Biochemist: The target is a YdhG-like domain-containing protein from Campylobacterota: MQYDLDMKGEFSDIFKKIRDILLSYPEIKELKNAKQTSYSDKYGVIIMMRPKGKHYVLAFGKGYKLADKYPVLGGSGKIVRHLYFKSADEVDEQLIRELIEESFVLGMEAYELKKLRCSLKVNYLKS

The starting nanobody, numbered sequentially, is: QVQLQESGGGLVQAGGSLRLSCAASGSFSRIQSMGWYRQAPGKLRELVAAIYSDGSTNYADSVKGRFTISRDNAKNTVYLQMNSLKAEDTAVYYCNAHVFQNGRVLEYWGQGTQVTVSS

In silico complex, binder last:
Amino acid sequence: MQYDLDMKGEFSDIFKKIRDILLSYPEIKELKNAKQTSYSDKYGVIIMMRPKGKHYVLAFGKGYKLADKYPVLGGSGKIVRHLYFKSADEVDEQLIRELIEESFVLGMEAYELKKLRCSLKVNYLKS
Amino acid sequence: QVQLQESGGGLVQAGGSLRLSCAASGSFSRIQSMGWYRQAPGKLRELVAAIYSDGSTNYADSVKGRFTISRDNAKNTVYLQMNSLKAEDTAVYYCNAHVFQNGRVLEYWGQGTQVTVSS
């Protein structure tokens, strides 16, 4: 599992520091696979962590919505946005907590919108 | 303290090209992102292009294929190559950077450089 590599790898101090912040939220569940370590609330994935090249990457599942308020988030995909770390002293705890907490709100808002659209026949064919 | 100095703006005919530069100077450990925003009179400031620590880029839909952002890490400088310019590209262009400084991510803005595209 990528979790096991990251706990002992060159970015272990970054991974552990961000992991400690994430797990301070009782809503968050940690999920492990071969590609990355994922963090979800009841509405879905919030954050995924893995190394890429010379960086440790924090990927945000609601990144495109977060990027409106947090232009520091990088990436060119339609949904996911990123923060890139080379050392643990680059981990801004206040910023990470803001992004986590905003992700909770965005997940809840998307869930409530989906419930409304399920009552509207026109939108089922597009999901 | 970090300062962003823009250069390369000016007047150009439609269909022409300009290259903007933005140099970062001062006290910081690493640049997370650099990029360009623009603001036309009576409009909100909007993202034009950004380049991130891993070299990835992001562009506004309105400039894709015409504008190219690039970076010289040795000089802490970002460039915006603007080709096939249109009247709608007329705006003040602002450099933006997010930097790592003492365990924090801090945002800085340049003073802006005017780009005017004449027909």

Structural biologist: The structures are computed rather than measured, so every effect on binding is a prediction.

Biochemist: What does F100H do in the binder's CDR3?

Structural biologist: Predicted binding is improved, and this becomes the working design. Phenylalanine only rests against target E90, whereas histidine also hydrogen-bonds to its backbone, so a polar ring seems to suit this spot. Binder Q32 gains contacts with target L83 and Y84, although binder Y52 and S56 lose theirs with Y84.

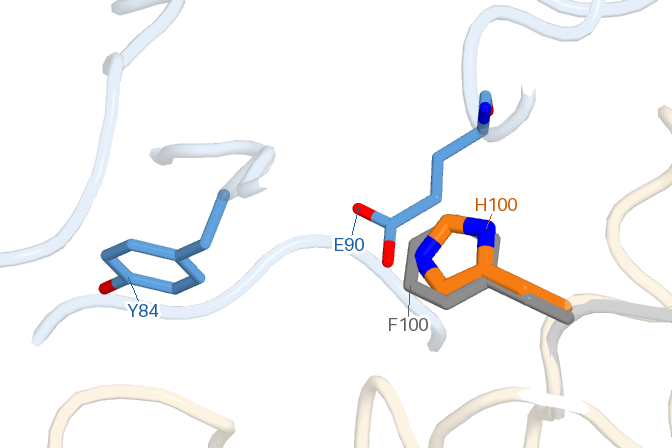
F100H beside target Y84 and E90, with the old side chain gray, the new one orange and target residues blue. Each close-up shows one of several predicted models, with close polar atoms joined by dashes; some don't hold up in repeat predictions, and the text doesn't count them.

Biochemist: And Q32I/H100N, in CDR1 and CDR3?

Structural biologist: The pair badly underperforms in silico, with no reliable placement on the target. Isoleucine cannot reproduce Q32's side-chain hydrogen bonding to the target Y84 backbone, and asparagine removes the ring beside target E90. Either could be responsible.

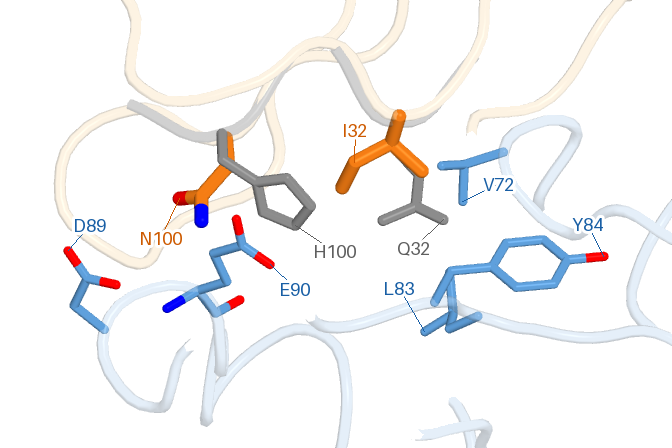
Q32I/H100N overlaid on the earlier pose, near target V72, Y84 and E90.

Biochemist: What about R30K/H98F, in the same loops?

Structural biologist: Predicted affinity decreases sharply. Lysine keeps arginine's salt bridge to target E90 but loses the K86 contact and the Y84 backbone bond. F98 meets target P71 and V72 as histidine did. Binder R104 picks up target Q94, but binder Q32 lets go of L83 and Y84, which may contribute to the drop.

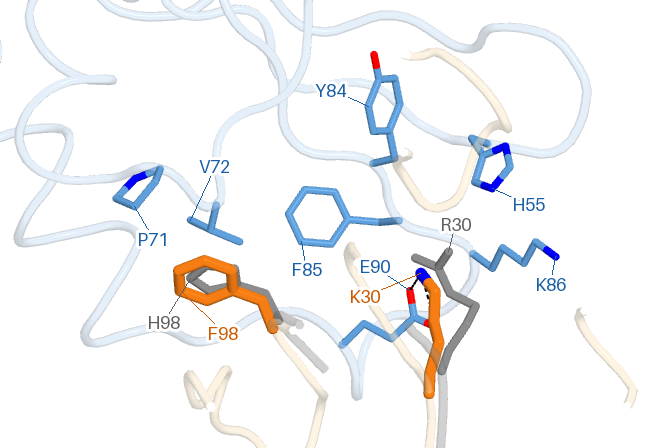
R30K/H98F with target P71, V72, Y84, K86 and E90.

Biochemist: How does R30H/H98Y compare with the working design?

Structural biologist: It is superior by the score, and both mutations stay. H30 gives up the salt bridge and Y84 backbone bond, but hydrogen-bonds to target E90 and lies against F85 and K86. Y98 still covers target P71 and V72, while binder Q32 adds bonds to the V72 and H82 backbones. A positive charge at 30 appears dispensable, though neither mutation can take sole credit.

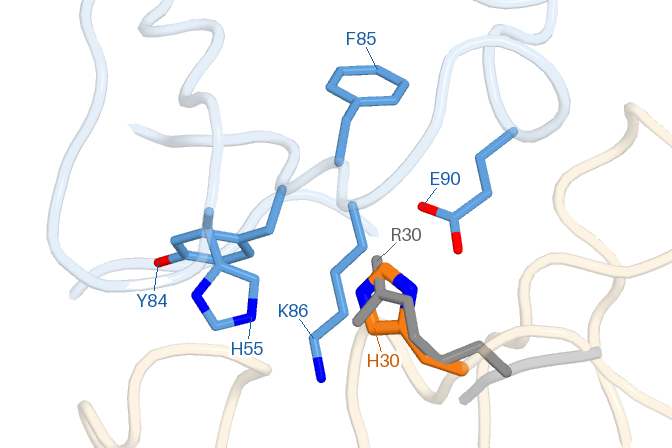
R30H among target Y84, F85, K86 and E90.

Biochemist: What happens with D54F in CDR2?

Structural biologist: It is computed to be strongly unfavorable. Aspartate forms a salt bridge with target K52 and a hydrogen bond with Y84. Phenylalanine touches both, plus H55, but can make neither bond, and binder S53 loses its bond to H55. Nonpolar bulk seems a poor substitute for these polar links.

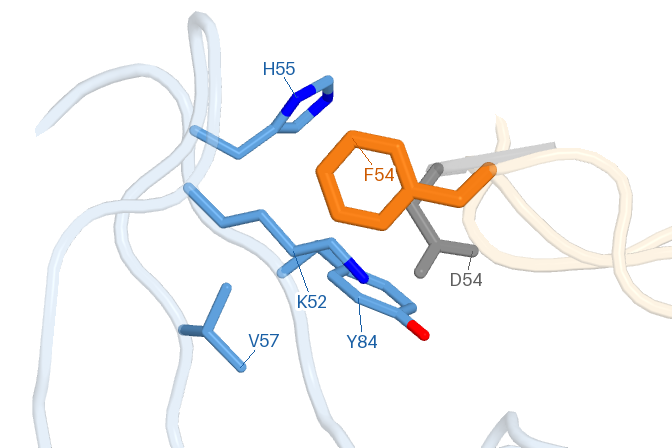
D54F beside target K52, H55 and Y84.

Biochemist: And S53W/D54Q/S56T, all within CDR2?

Structural biologist: That is far inferior by the score, and the bound arrangement is uncertain. In the working design, S53 hydrogen-bonds to target H55, D54 pairs with K52, and S56 only grazes G75 and Y84. Crowding by tryptophan or loss of the charge could matter, but the effects cannot be separated.

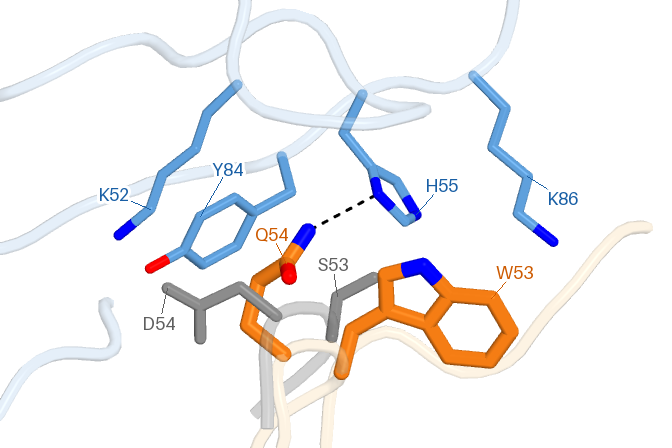
S53W and D54Q near target K52, H55 and Y84.

Biochemist: What does S33Q do in CDR1?

Structural biologist: Predicted binding is reduced. Serine hardly reaches target V72, while glutamine rests against it and hydrogen-bonds to the P71 backbone. These added contacts do not explain the decline, and serine stays.

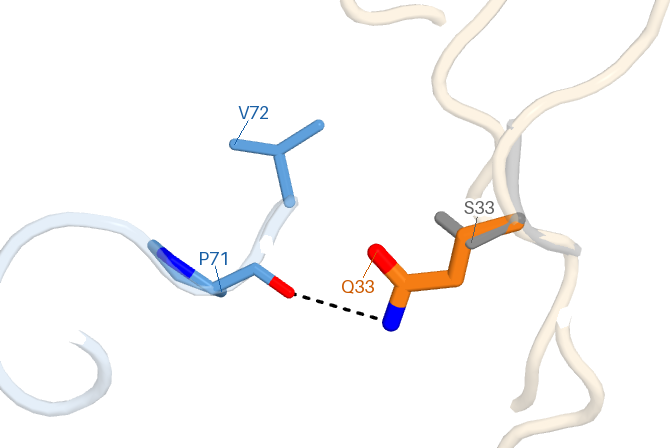
S33Q beside target P71 and V72.

Biochemist: How about H30D?

Structural biologist: Predicted affinity decreases. Aspartate gains a salt bridge to target K86, but loses histidine's F85 contact and E90 hydrogen bond, and brings its negative charge close to E90. Binder S29 also loses touch with E90. Repulsion and lost contact probably outweigh the new ion pair.

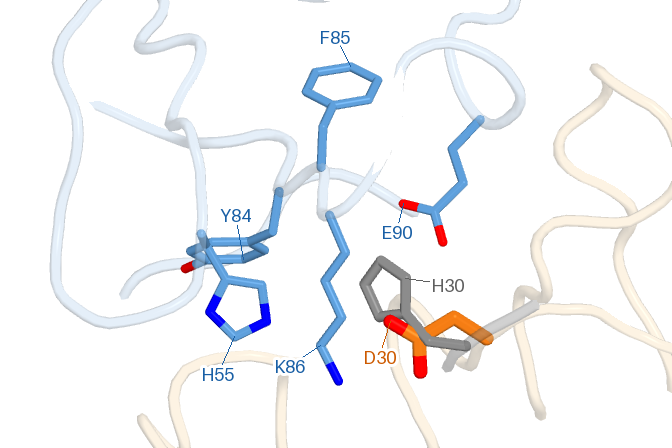
H30D among target F85, K86 and E90.

Biochemist: What comes of Q32L/H100F/V105L?

Structural biologist: It is computed to be highly unfavorable, with no dependable pose. Q32 and H100 both hydrogen-bond to target backbone, which these nonpolar side chains cannot do. V105, in CDR3, sits against target L95, where leucine would add bulk. Lost polar anchoring is plausible, but no single mutation can be blamed.

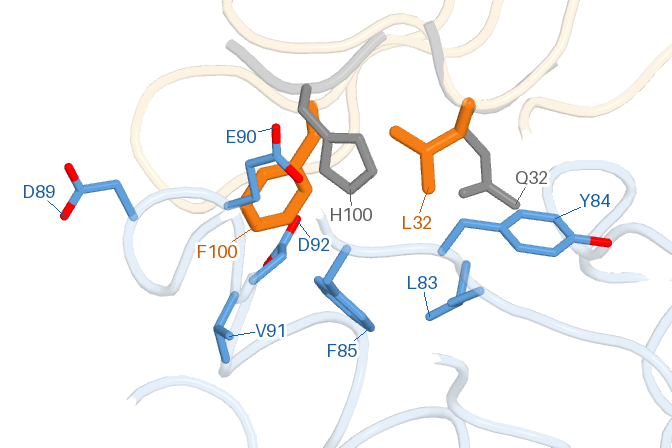
Q32L and H100F overlaid on the earlier pose, near target Y84, F85 and E90.

Biochemist: And Q32K/S56Y?

Structural biologist: Predicted binding is greatly reduced, and the complex is again unresolved. Glutamine's amide both donates and accepts hydrogen bonds, which suits the target backbone at V72, H82 and Y84. Lysine only donates and adds a charge. Tyrosine also puts a large ring at the lightly engaged position 56, so the cause is ambiguous.

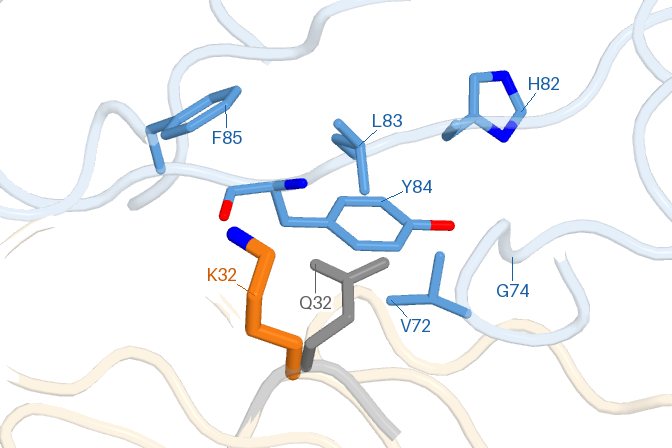
Q32K overlaid on the earlier pose, near target V72, H82 and Y84.

Biochemist: What about S56Q/Y98W/H100Y?

Structural biologist: It outperforms the working design in silico and replaces it. Q56 reaches farther than serine and hydrogen-bonds to the side chain and backbone of target S76. W98 keeps the contacts with target P71 and V72. Y100 loses histidine's E90 backbone bond but retains the one to Y84, and lies against Y84, F85 and E90. Binder H30 gains a Y84 backbone bond, while binder D54 loses its K52 salt bridge. The gain belongs to the combination.

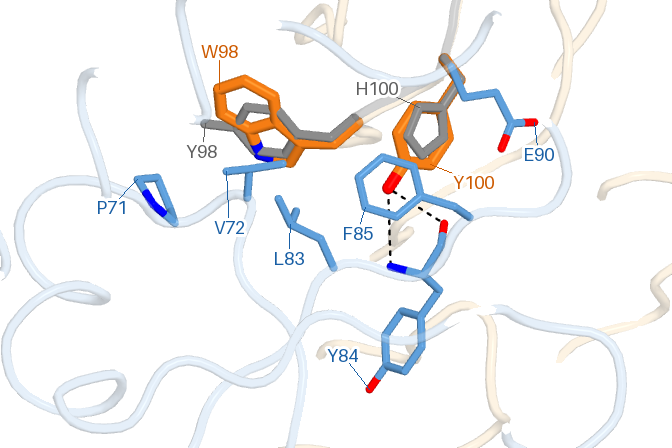
H100Y and Y98W with target P71, V72, Y84, F85 and E90.

Biochemist: What does V105L do alone?

Structural biologist: It underperforms in silico. Like valine, leucine touches target V72 and L95 and bonds through its backbone to D92. Binder W98, however, loses target P71, so the longer side chain may disturb the neighboring fit.

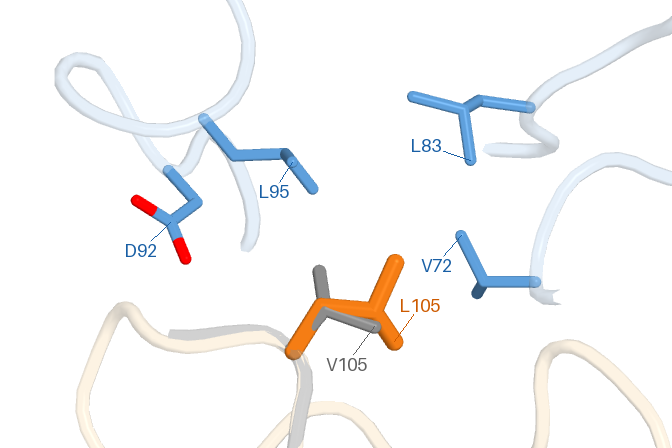
V105L near target V72, D92 and L95.

Biochemist: And Y100T?

Structural biologist: Predicted affinity decreases steeply. Threonine still touches target E90 but loses the Y84 backbone bond and the contacts with Y84 and F85. Binder S29, H30 and Q32 also shed interactions. A hydroxyl apparently needs the ring's reach here, and the ring may help support CDR1.

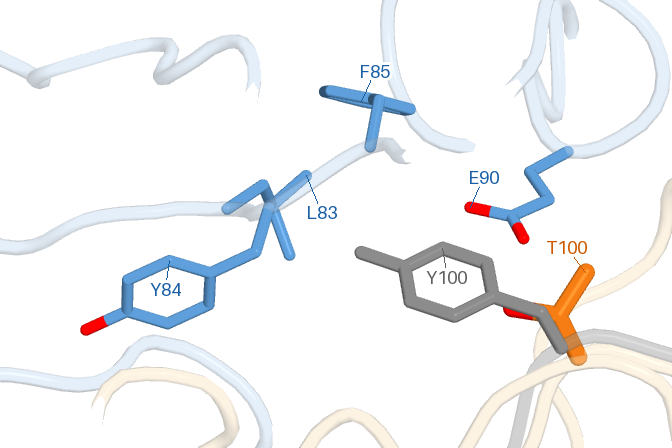
Y100T beside target Y84, F85 and E90.

Biochemist: How does Q32Y fare?

Structural biologist: It is markedly inferior by the score and yields no trustworthy complex. This step isolates position 32. Glutamine fits against target V72, L83 and Y84 while bonding to the surrounding backbone, and a rigid, bulky tyrosine probably cannot match that geometry.

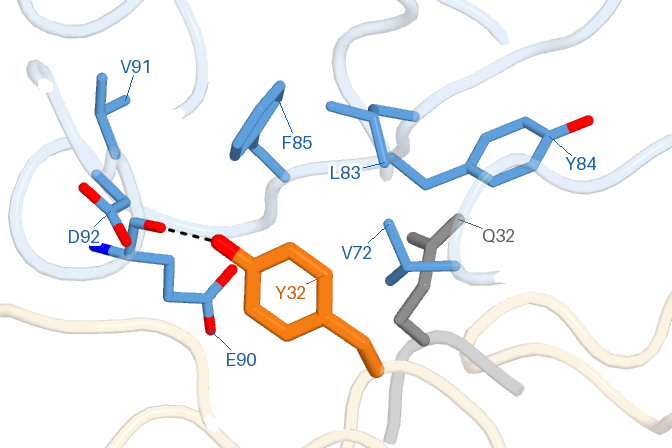
Q32Y overlaid on the earlier pose, near target V72, L83 and Y84.

Biochemist: What about Y52G/S53Q/G103K, across CDR2 and CDR3?

Structural biologist: Predicted binding is much reduced, and the placement is uncertain. Glycine removes the ring lying over target G74, G75 and Y84. Glutamine lengthens the side chain that bonds to target H55, and lysine adds bulk where G103 skims target D89, V91 and D92. Any of these could contribute.

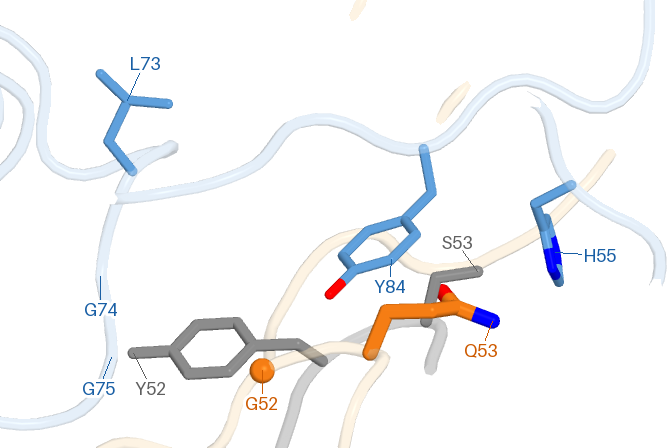
S53Q and Y52G overlaid on the earlier pose, near target H55, G74, G75 and Y84.

Biochemist: And Q56K?

Structural biologist: It is computed to be unfavorable. Lysine loses glutamine's hydrogen bonds to target S76 and brings a positive charge near target K52. Both effects plausibly count against it, so glutamine remains.

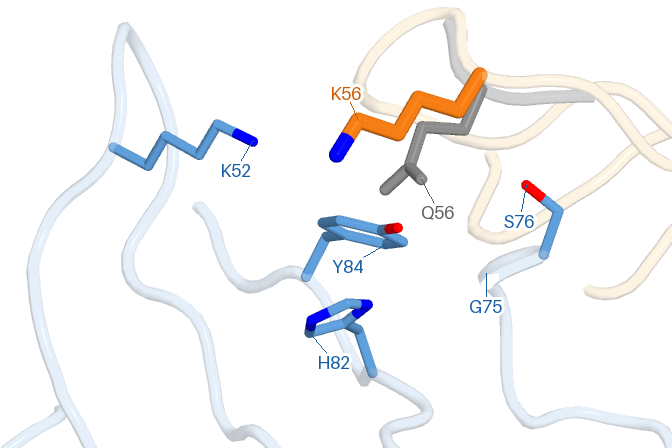
Q56K near target K52 and S76.

Biochemist: Which design is best overall?

Structural biologist: The working design from step 11, which differs from the start by R30H/S56Q/H98W/F100Y. Its predicted binding is greatly improved, and its interface is modeled with confidence: QVQLQESGGGLVQAGGSLRLSCAASGSFSHIQSMGWYRQAPGKLRELVAAIYSDGQTNYADSVKGRFTISRDNAKNTVYLQMNSLKAEDTAVYYCNAWVYQNGRVLEYWGQGTQVTVSS

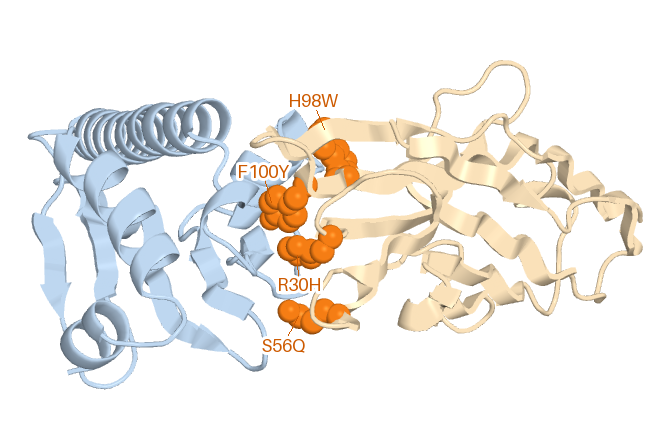
The final complex, with the target pale blue, the binder pale orange and side chains that differ from the start as orange spheres.

Biochemist: What does this target want from a binder?

Structural biologist: The predictions favor side chains that fit closely around target Y84 while hydrogen-bonding to exposed backbone. Binder Q32 is central, and every variant replacing it loses a reliable pose. Rings with polar groups suit binder positions 30 and 100, with histidine and tyrosine meeting target Y84, F85 and E90.

In CDR2, the favored design keeps Y52 over the target's glycines, a small serine at 53 for target H55, aspartate at 54 for Y84 and a neutral glutamine at 56 for S76. In CDR3, it has an aromatic residue at 98 against target P71 and V72, R104 paired with D92, and a compact valine at 105 beside L95.

The predictions argue against an acid at binder position 30, phenylalanine at 54, lysine at 56 and shrinking 100 to threonine. They also disfavor the longer side chains tried at 33 and 105, even where those keep or add contacts.